The target was a BrnT family toxin.

Target sequence: MGRTIVSVDGCFEWDEEKAIANQKKHGIAFEKVLPVLLDPRKLEFHDAMHSDYEEWYITIGNASQRTVLLVIVCSTERDGRTRLISARLASRIEEGIYYGK

Starting nanobody, numbered sequentially: EVQLVESGGRLVRTGGSLRLSCAASGRISSNWLGGWFRQAPGKEREVVAAIRASTNRTWHADFVKGRFTISRDNAKNTVYLQMNSLKPEDTAVYYCAADQRTADGDDIEEYWGQGTQVTVSS

The predicted pose of the binder on its target:
Amino acid sequence: MGRTIVSVDGCFEWDEEKAIANQKKHGIAFEKVLPVLLDPRKLEFHDAMHSDYEEWYITIGNASQRTVLLVIVCSTERDGRTRLISARLASRIEEGIYYGK
Amino acid sequence: EVQLVESGGRLVRTGGSLRLSCAASGRISSNWLGGWFRQAPGKEREVVAAIRASTNRTWHADFVKGRFTISRDNAKNTVYLQMNSLKPEDTAVYYCAADQRTADGDDIEEYWGQGTQVTVSS
């Protein structure tokens, strides 16, 4: 477990070592996925399977301002901040859910 | 390892109905995400419908809304696609797909079936 990084606006945080591992594994920097959590079309789901003492959430949203890059962000809430746990590209089924109705 | 096997594709006339089945075997979690895709010759594979096993929430593409319905059998790891009011443009190979999260929860495993041909004649 590394040190906690806090975003400039103070609303988001993450573990530095997890961010490095996530970028190596998935090619996605946590700094770059913050737009997902602000996407007005985002879909959020509660992840009950990871319920120790923290509630986990899964968010599908667009991480790009100019194109479409759908990303799945796993996060939790901690003392008024959103803590990022992992981020990966959406699967084709997840992409379909984002656009479907 | 998970294996998906589609069945039920055949030739049918415009306006007809058809039900596709997708049976999953192997170790699958209780919260898997299932879907149907299709691919017509020379076109990209596109999502038709999806279903979340844990909640039975469904999503359908706009081009099939009101005509196709995804569902599943609660007792089995089987997903269905009921196809009504079929049109020639529905002619395609239909693929079943499933996602489940890896054990660490950081990634997903995507599984695909071999496909089943649906042909709609005029």

All structures and binding changes reported here were predicted by computation, not observed experimentally.

## Candidate 1

L33V/D104N shortened CDR1 Leu33, which rested against target Ile93 and Ile97, and neutralized CDR3 Asp104, which formed a salt bridge with target Lys25. In the model, the pair rendered the binder less sticky than the starting design, which remained the running best. No reliable pose emerged, but reduced hydrophobic reach or the lost charge may have been responsible.

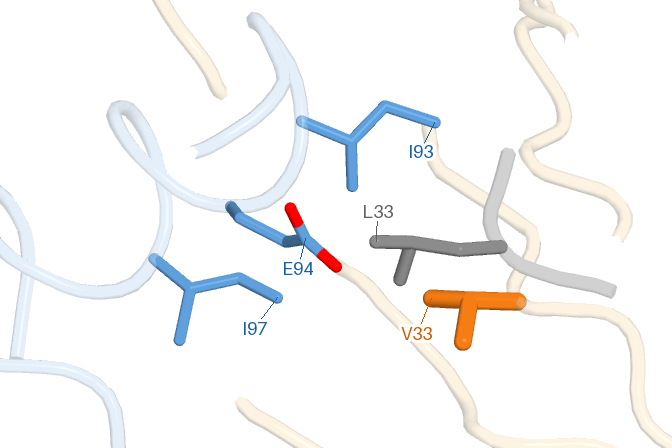
L33V beside target Ile93, Glu94 and Ile97, with the old side chain gray, the new one orange and target residues blue. Throughout, dashed lines are the polar contacts of just the one model drawn; the discussion ignores those that don't recur across predictions.

## Candidate 2

W59T/E110N replaced CDR2 Trp59, which covered target Ile97, and CDR3 Glu110, which touched target Ser91 and hydrogen-bonded to the Arg92 backbone. In silico, affinity declined sharply relative to the running best. The new contacts were uncertain, although threonine probably offered Ile97 too little nonpolar surface.

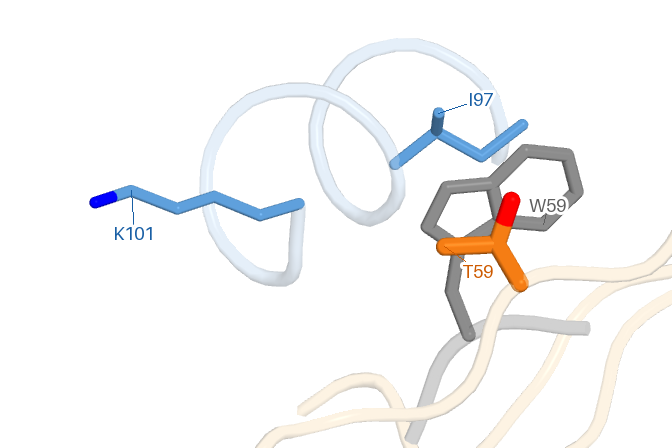
W59T near target Ile97 and Lys101.

## Candidate 3

A50F/I108T changed CDR2 Ala50, which met target Ile97, and CDR3 Ile108, which lay against target Arg88. The binder was predicted to stick far less tightly. It could not be placed reliably; phenylalanine may have crowded the target helix, or threonine weakened the packing on Arg88.

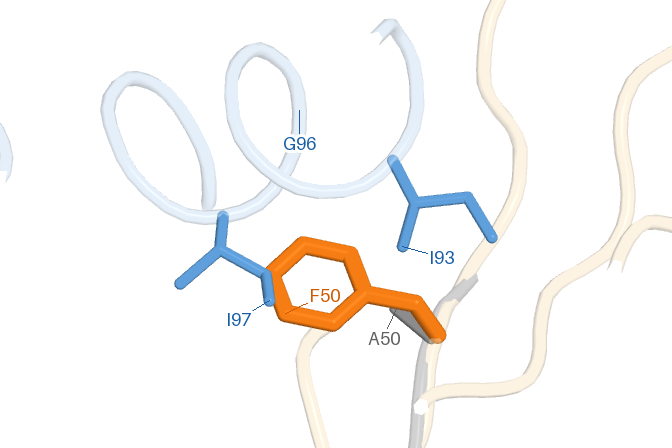
A50F overlaid on the earlier pose, with target Ile93, Gly96 and Ile97.

## Candidate 4

A97R/I108E put charges at CDR3 Ala97 and Ile108, which contacted target Ile93 and Arg88, respectively. This left the modelled hold looser than that of the running best. The geometry was unresolved, but the cost of burying charges plausibly outweighed any attraction between glutamate and Arg88.

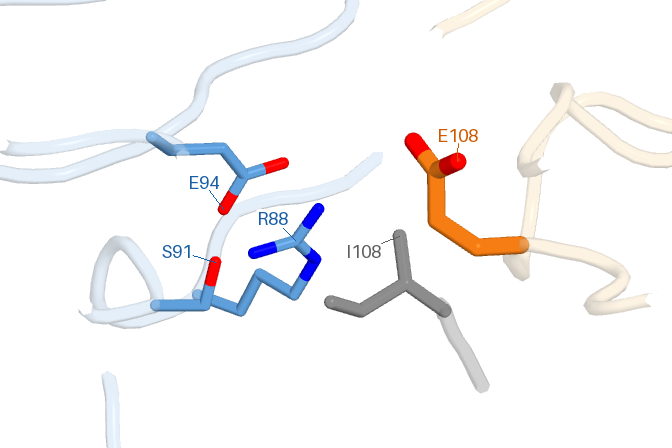
I108E near target Arg88, Ser91 and Glu94.

## Candidate 5

G35Q/D107Y enlarged CDR1 Gly35, which grazed target Ile93, and CDR3 Asp107, which leaned on target His26. The pair appeared highly detrimental to predicted binding. No dependable structure resulted, so crowding by either larger side chain remained only a possible cause.

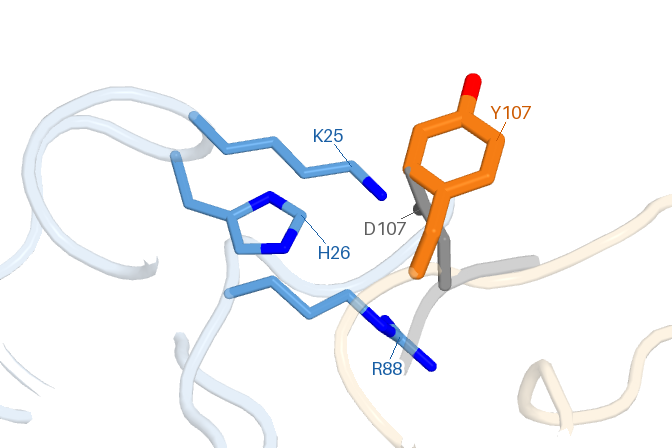
D107Y near target Lys25, His26 and Arg88.

## Candidate 6

D99L/D106S removed two CDR3 carboxylates. Asp99 hydrogen-bonded to target Ser91 and touched Ile93, close to the like-charged Glu94, while binder Asp106 made a backbone hydrogen bond with target His26. The changes rendered the modelled binder much less sticky. Its placement was uncertain, but losing the Ser91 bond may have cost more than relieving the repulsion gained.

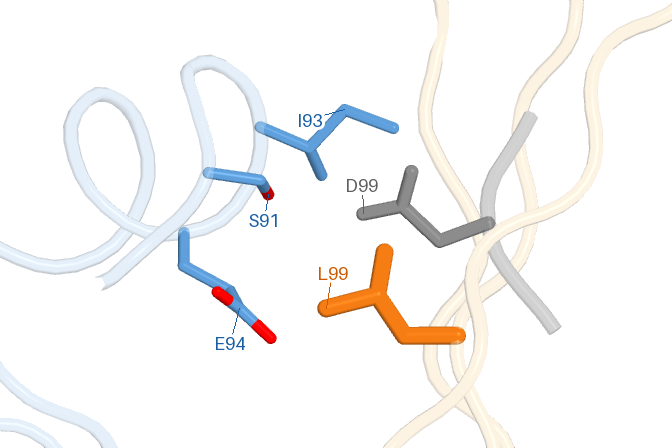
D99L beside target Ser91, Ile93 and Glu94.

## Candidate 7

L33V/E110T shortened binder Leu33, on target Ile93 and Ile97, and binder Glu110, on target Ser91 and Arg92. Computed affinity declined relative to the running best. Contacts could not be assigned. The similar decline in candidate 1 suggested that valine reached the isoleucines poorly, although L33V had not been tested alone.

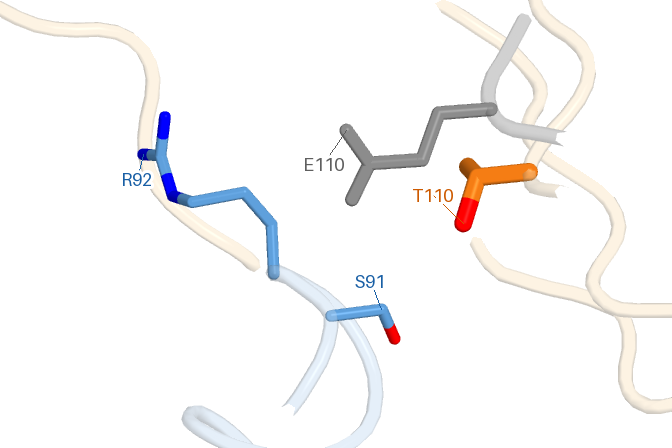
E110T beside target Ser91 and Arg92.

## Candidate 8

D99N/I108L altered binder Asp99, the hydrogen-bond partner of target Ser91, and binder Ile108, the neighbor of target Arg88. Put simply, the binder was predicted to stick far less tightly. No trustworthy pose was obtained, but such a loss from conservative changes suggested that charge at 99 or branching at 108 mattered.

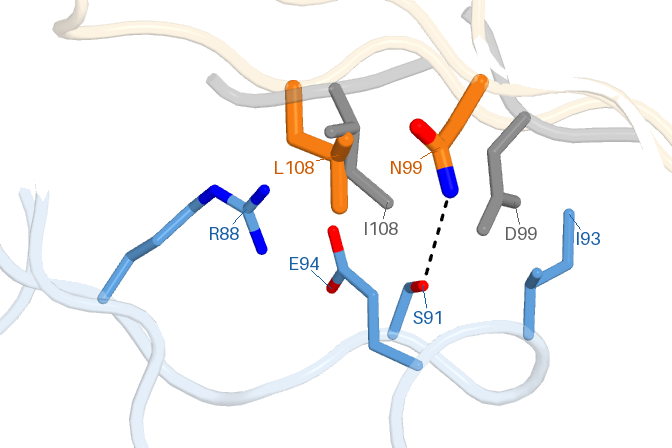
D99N/I108L with target Arg88, Ser91, Ile93 and Glu94.

## Candidate 9

D106K/E110R reversed the charges of CDR3 Asp106, beside target His26, and CDR3 Glu110, beside target Ser91 and Arg92. This left the predicted hold much looser. The arrangement was unclear, though repulsion from target Lys25 and Arg92 was a reasonable explanation.

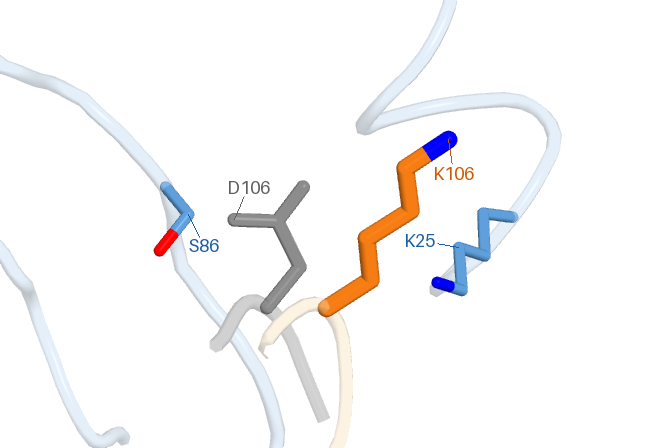
D106K overlaid on the earlier pose, with target Lys25 and Ser86.

## Candidate 10

D99H/D106L replaced the binder aspartates that bonded to target Ser91 and His26, respectively. The combination appeared strongly detrimental to computed binding. The complex was poorly defined, but another large loss involving Asp99 suggested that its small carboxylate suited the start of the target helix.

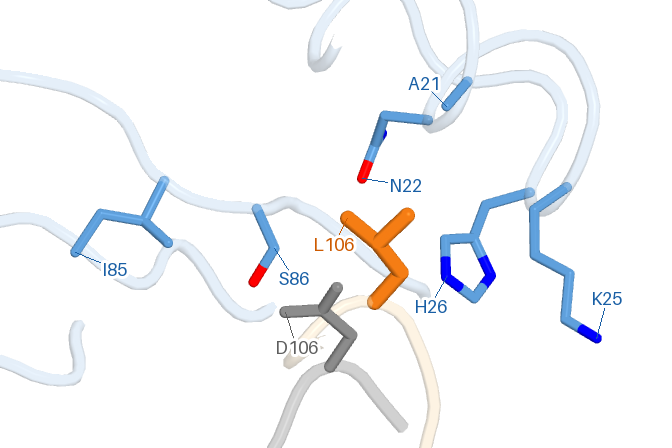
D106L near target Asn22, Lys25, His26 and Ser86.

## Candidate 11

L33I/G35L reshaped CDR1, where Leu33 contacted target Ile93 and Ile97 and binder Gly35 only brushed Ile93. In the prediction, the binder became far less sticky. No convincing pose was found. As in candidate 5, a side chain at 35 may have obstructed the target helix.

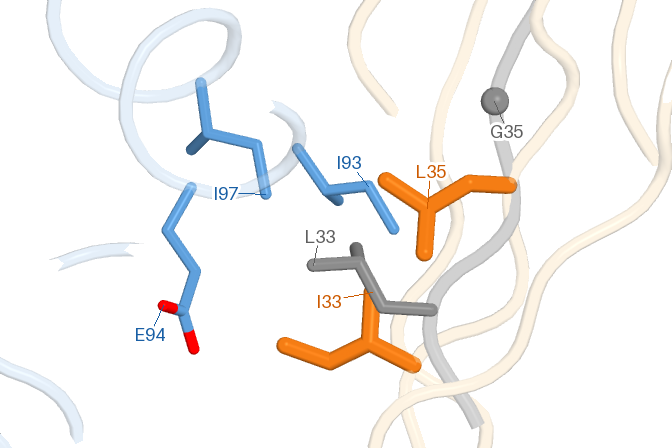
L33I/G35L beside target Ile93, Glu94 and Ile97.

## Candidate 12

D106L/E110T changed binder Asp106, backbone-bonded to target His26, and binder Glu110, which engaged target Ser91 and Arg92. In silico, affinity was about on par with the running best, and the starting design was retained.

Leu106 settled against target Trp56 and Ser86, while Thr110 scarcely reached target Ser91. Binder Asn31 and Trp59 gained contacts with target Met49 and Phe45, respectively. New packing apparently offset the lost hydrogen bonds. This tolerance also pointed toward L33V and D99H as the likelier liabilities in candidates 7 and 10.

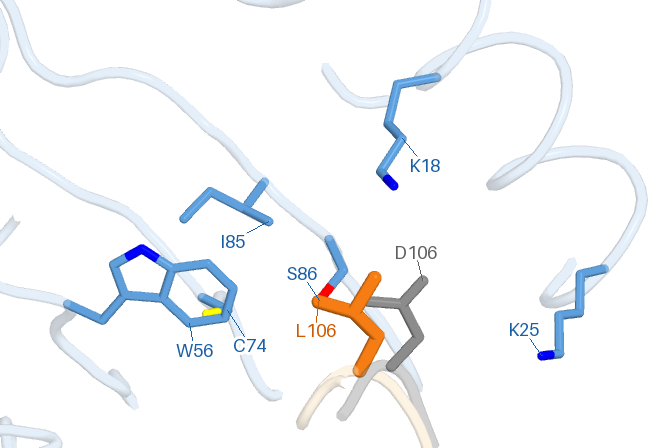
D106L near target Lys25, Trp56 and Ser86.

## Candidate 13

W59I/D107K replaced binder Trp59, on target Ile97, and binder Asp107, on target His26. The resulting binder was expected to stick much less tightly. Its contacts were indeterminate. Isoleucine may have covered Ile97 less well than the broad ring, or lysine may have repelled target Lys25.

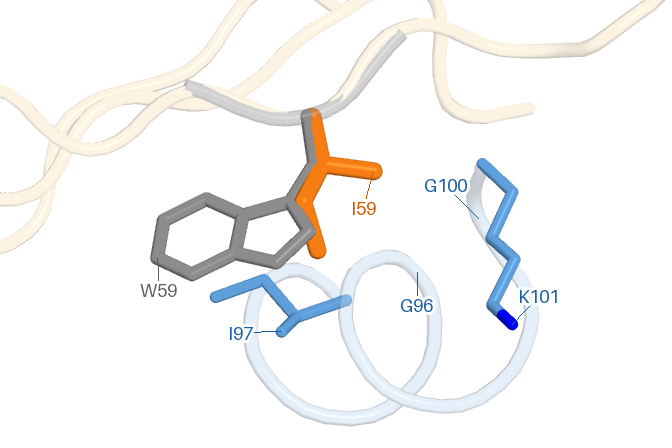
W59I overlaid on the earlier pose, with target Gly96, Ile97, Gly100 and Lys101.

## Candidate 14

A97F/I108W introduced aromatic rings at binder Ala97 and Ile108, which abutted target Ile93 and Arg88. The computed hold was left far looser. No credible pose was available, but these already packed positions probably lacked room for one or both rings.

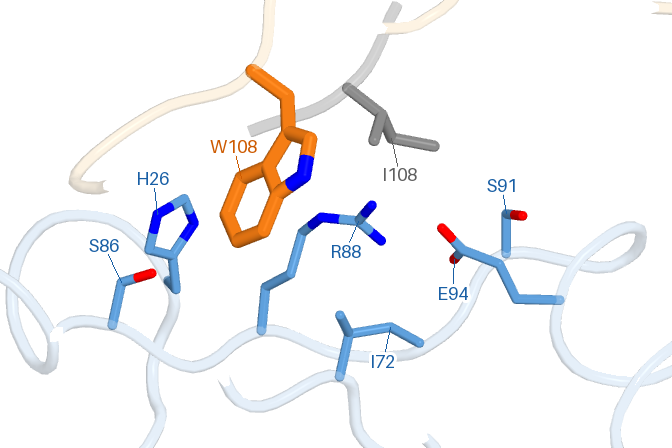
I108W near target His26, Ile72 and Arg88.

## Candidate 15

A98H/E109K changed CDR3 Ala98, which lightly touched target Ile93, and CDR3 Glu109, which had no persistent target contact. The pair appeared beneficial to predicted binding and was carried forward in the new running best.

His98 still only grazed Ile93, Lys109 found no steady partner, and binder Arg101 lost its salt bridge with target Asp47. The contacts therefore did not explain the gain, though an effect on loop shape or overall charge was possible.

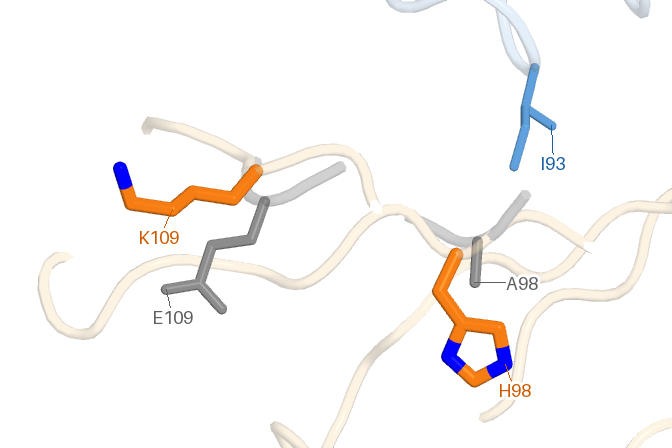
A98H/E109K with target Ile93.

## Candidate 16

R52Y/G105Y placed tyrosines at CDR2 Arg52 and CDR3 Gly105, neither of which consistently touched the target. In the model, this rendered the binder far stickier, and the candidate became the running best.

Tyr52 lay against target Phe45. Tyr105 nestled among target Asp47, Trp56, Ile58 and Ile72, hydrogen-bonded to Asp47 and made a backbone hydrogen bond with Arg88. The pose shifted: binder Arg101 formed a salt bridge with target Glu94, binder Asp104 traded its bridge to target Lys25 for contact with Trp56, and target His26 gained a hydrogen bond with binder Asp106 while losing contact with binder Asp107.

Tyrosine plausibly suited position 105 because it could both cover a hydrophobic patch and bond to its polar edge. However, the contributions of the two changes were not separated.

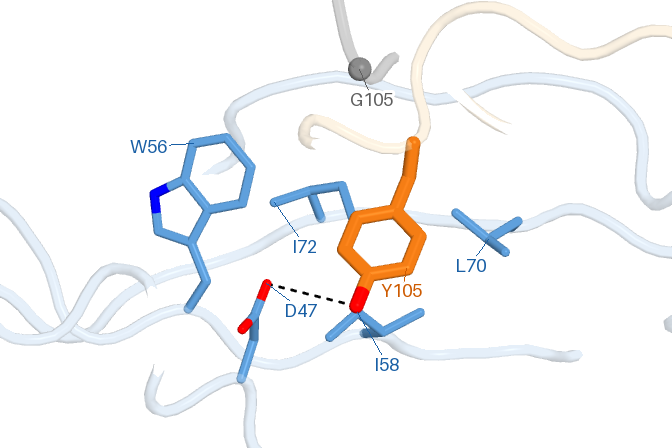
G105Y with target Asp47, Trp56, Ile58, Leu70 and Ile72, the old binder overlaid on the new pose.

## Candidate 17

H98A/D106S reverted binder His98, by then without steady target contact, and replaced binder Asp106, which now formed a salt bridge with target Lys25 and both packed against and hydrogen-bonded to His26. Predicted affinity declined relative to the running best, so neither change was kept.

Ala98 brushed target Ile93, and Ser106 retained only the backbone bond with target His26. Binder Asp104 lost contact with target Trp56, while binder Arg101 lost both its bridge to target Glu94 and its unfavorable proximity to Arg88. The weakened polar network was a likely cause, although the reversion may have contributed.

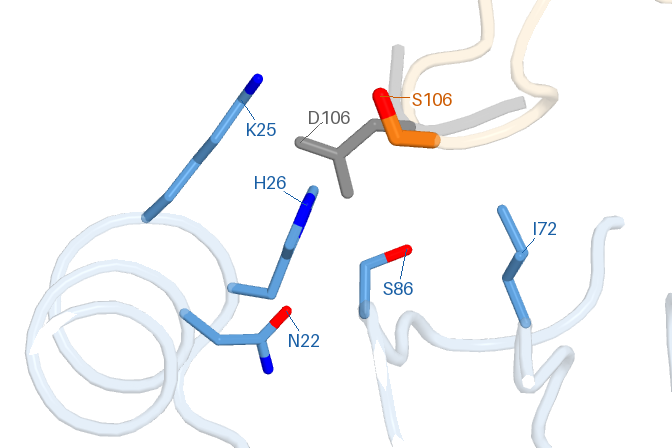
D106S near target Asn22, Lys25, His26 and Ser86.

## Final design and target preferences

The best design overall was candidate 16, carrying R52Y/A98H/G105Y/E109K. It was predicted to bind far better than the starting nanobody, with moderate confidence in the modelled interface.

Final sequence: EVQLVESGGRLVRTGGSLRLSCAASGRISSNWLGGWFRQAPGKEREVVAAIYASTNRTWHADFVKGRFTISRDNAKNTVYLQMNSLKPEDTAVYYCAHDQRTADYDDIKEYWGQGTQVTVSS

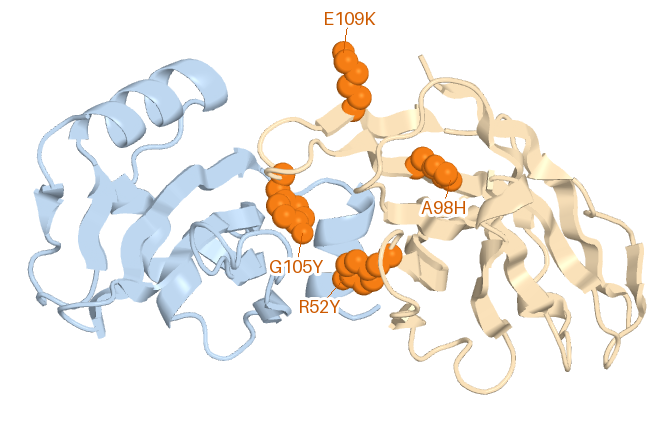
The final complex, with the target pale blue, the binder pale orange and side chains differing from the start as orange spheres.

The predictions favored nonpolar coverage of two target surfaces. The helix bearing Arg92, Ile93, Gly96 and Ile97 was held by binder Leu33, Phe37, Val47, Trp59 and Trp112, with small alanines at 50 and 97. Target strand residues Phe45, Ile58 and Ile72, with nearby Trp56, accepted aromatic side chains at binder positions 52 and 105, which had previously gone unused.

Around these surfaces, the predictions favored binder Asp99 at target Ser91, binder Ile108 against target Arg88, and acidic residues at 106 and 107 facing target Lys25, although leucine at 106 was tolerated alongside E110T in the starting design. They disfavored variants that added bulk at 35, 50 or 97, shrank 33 or 59, replaced Asp99 or Ile108, or put positive charge at 106, 107 or 110. Because every change was tested in a pair, these single-position preferences remained inferences.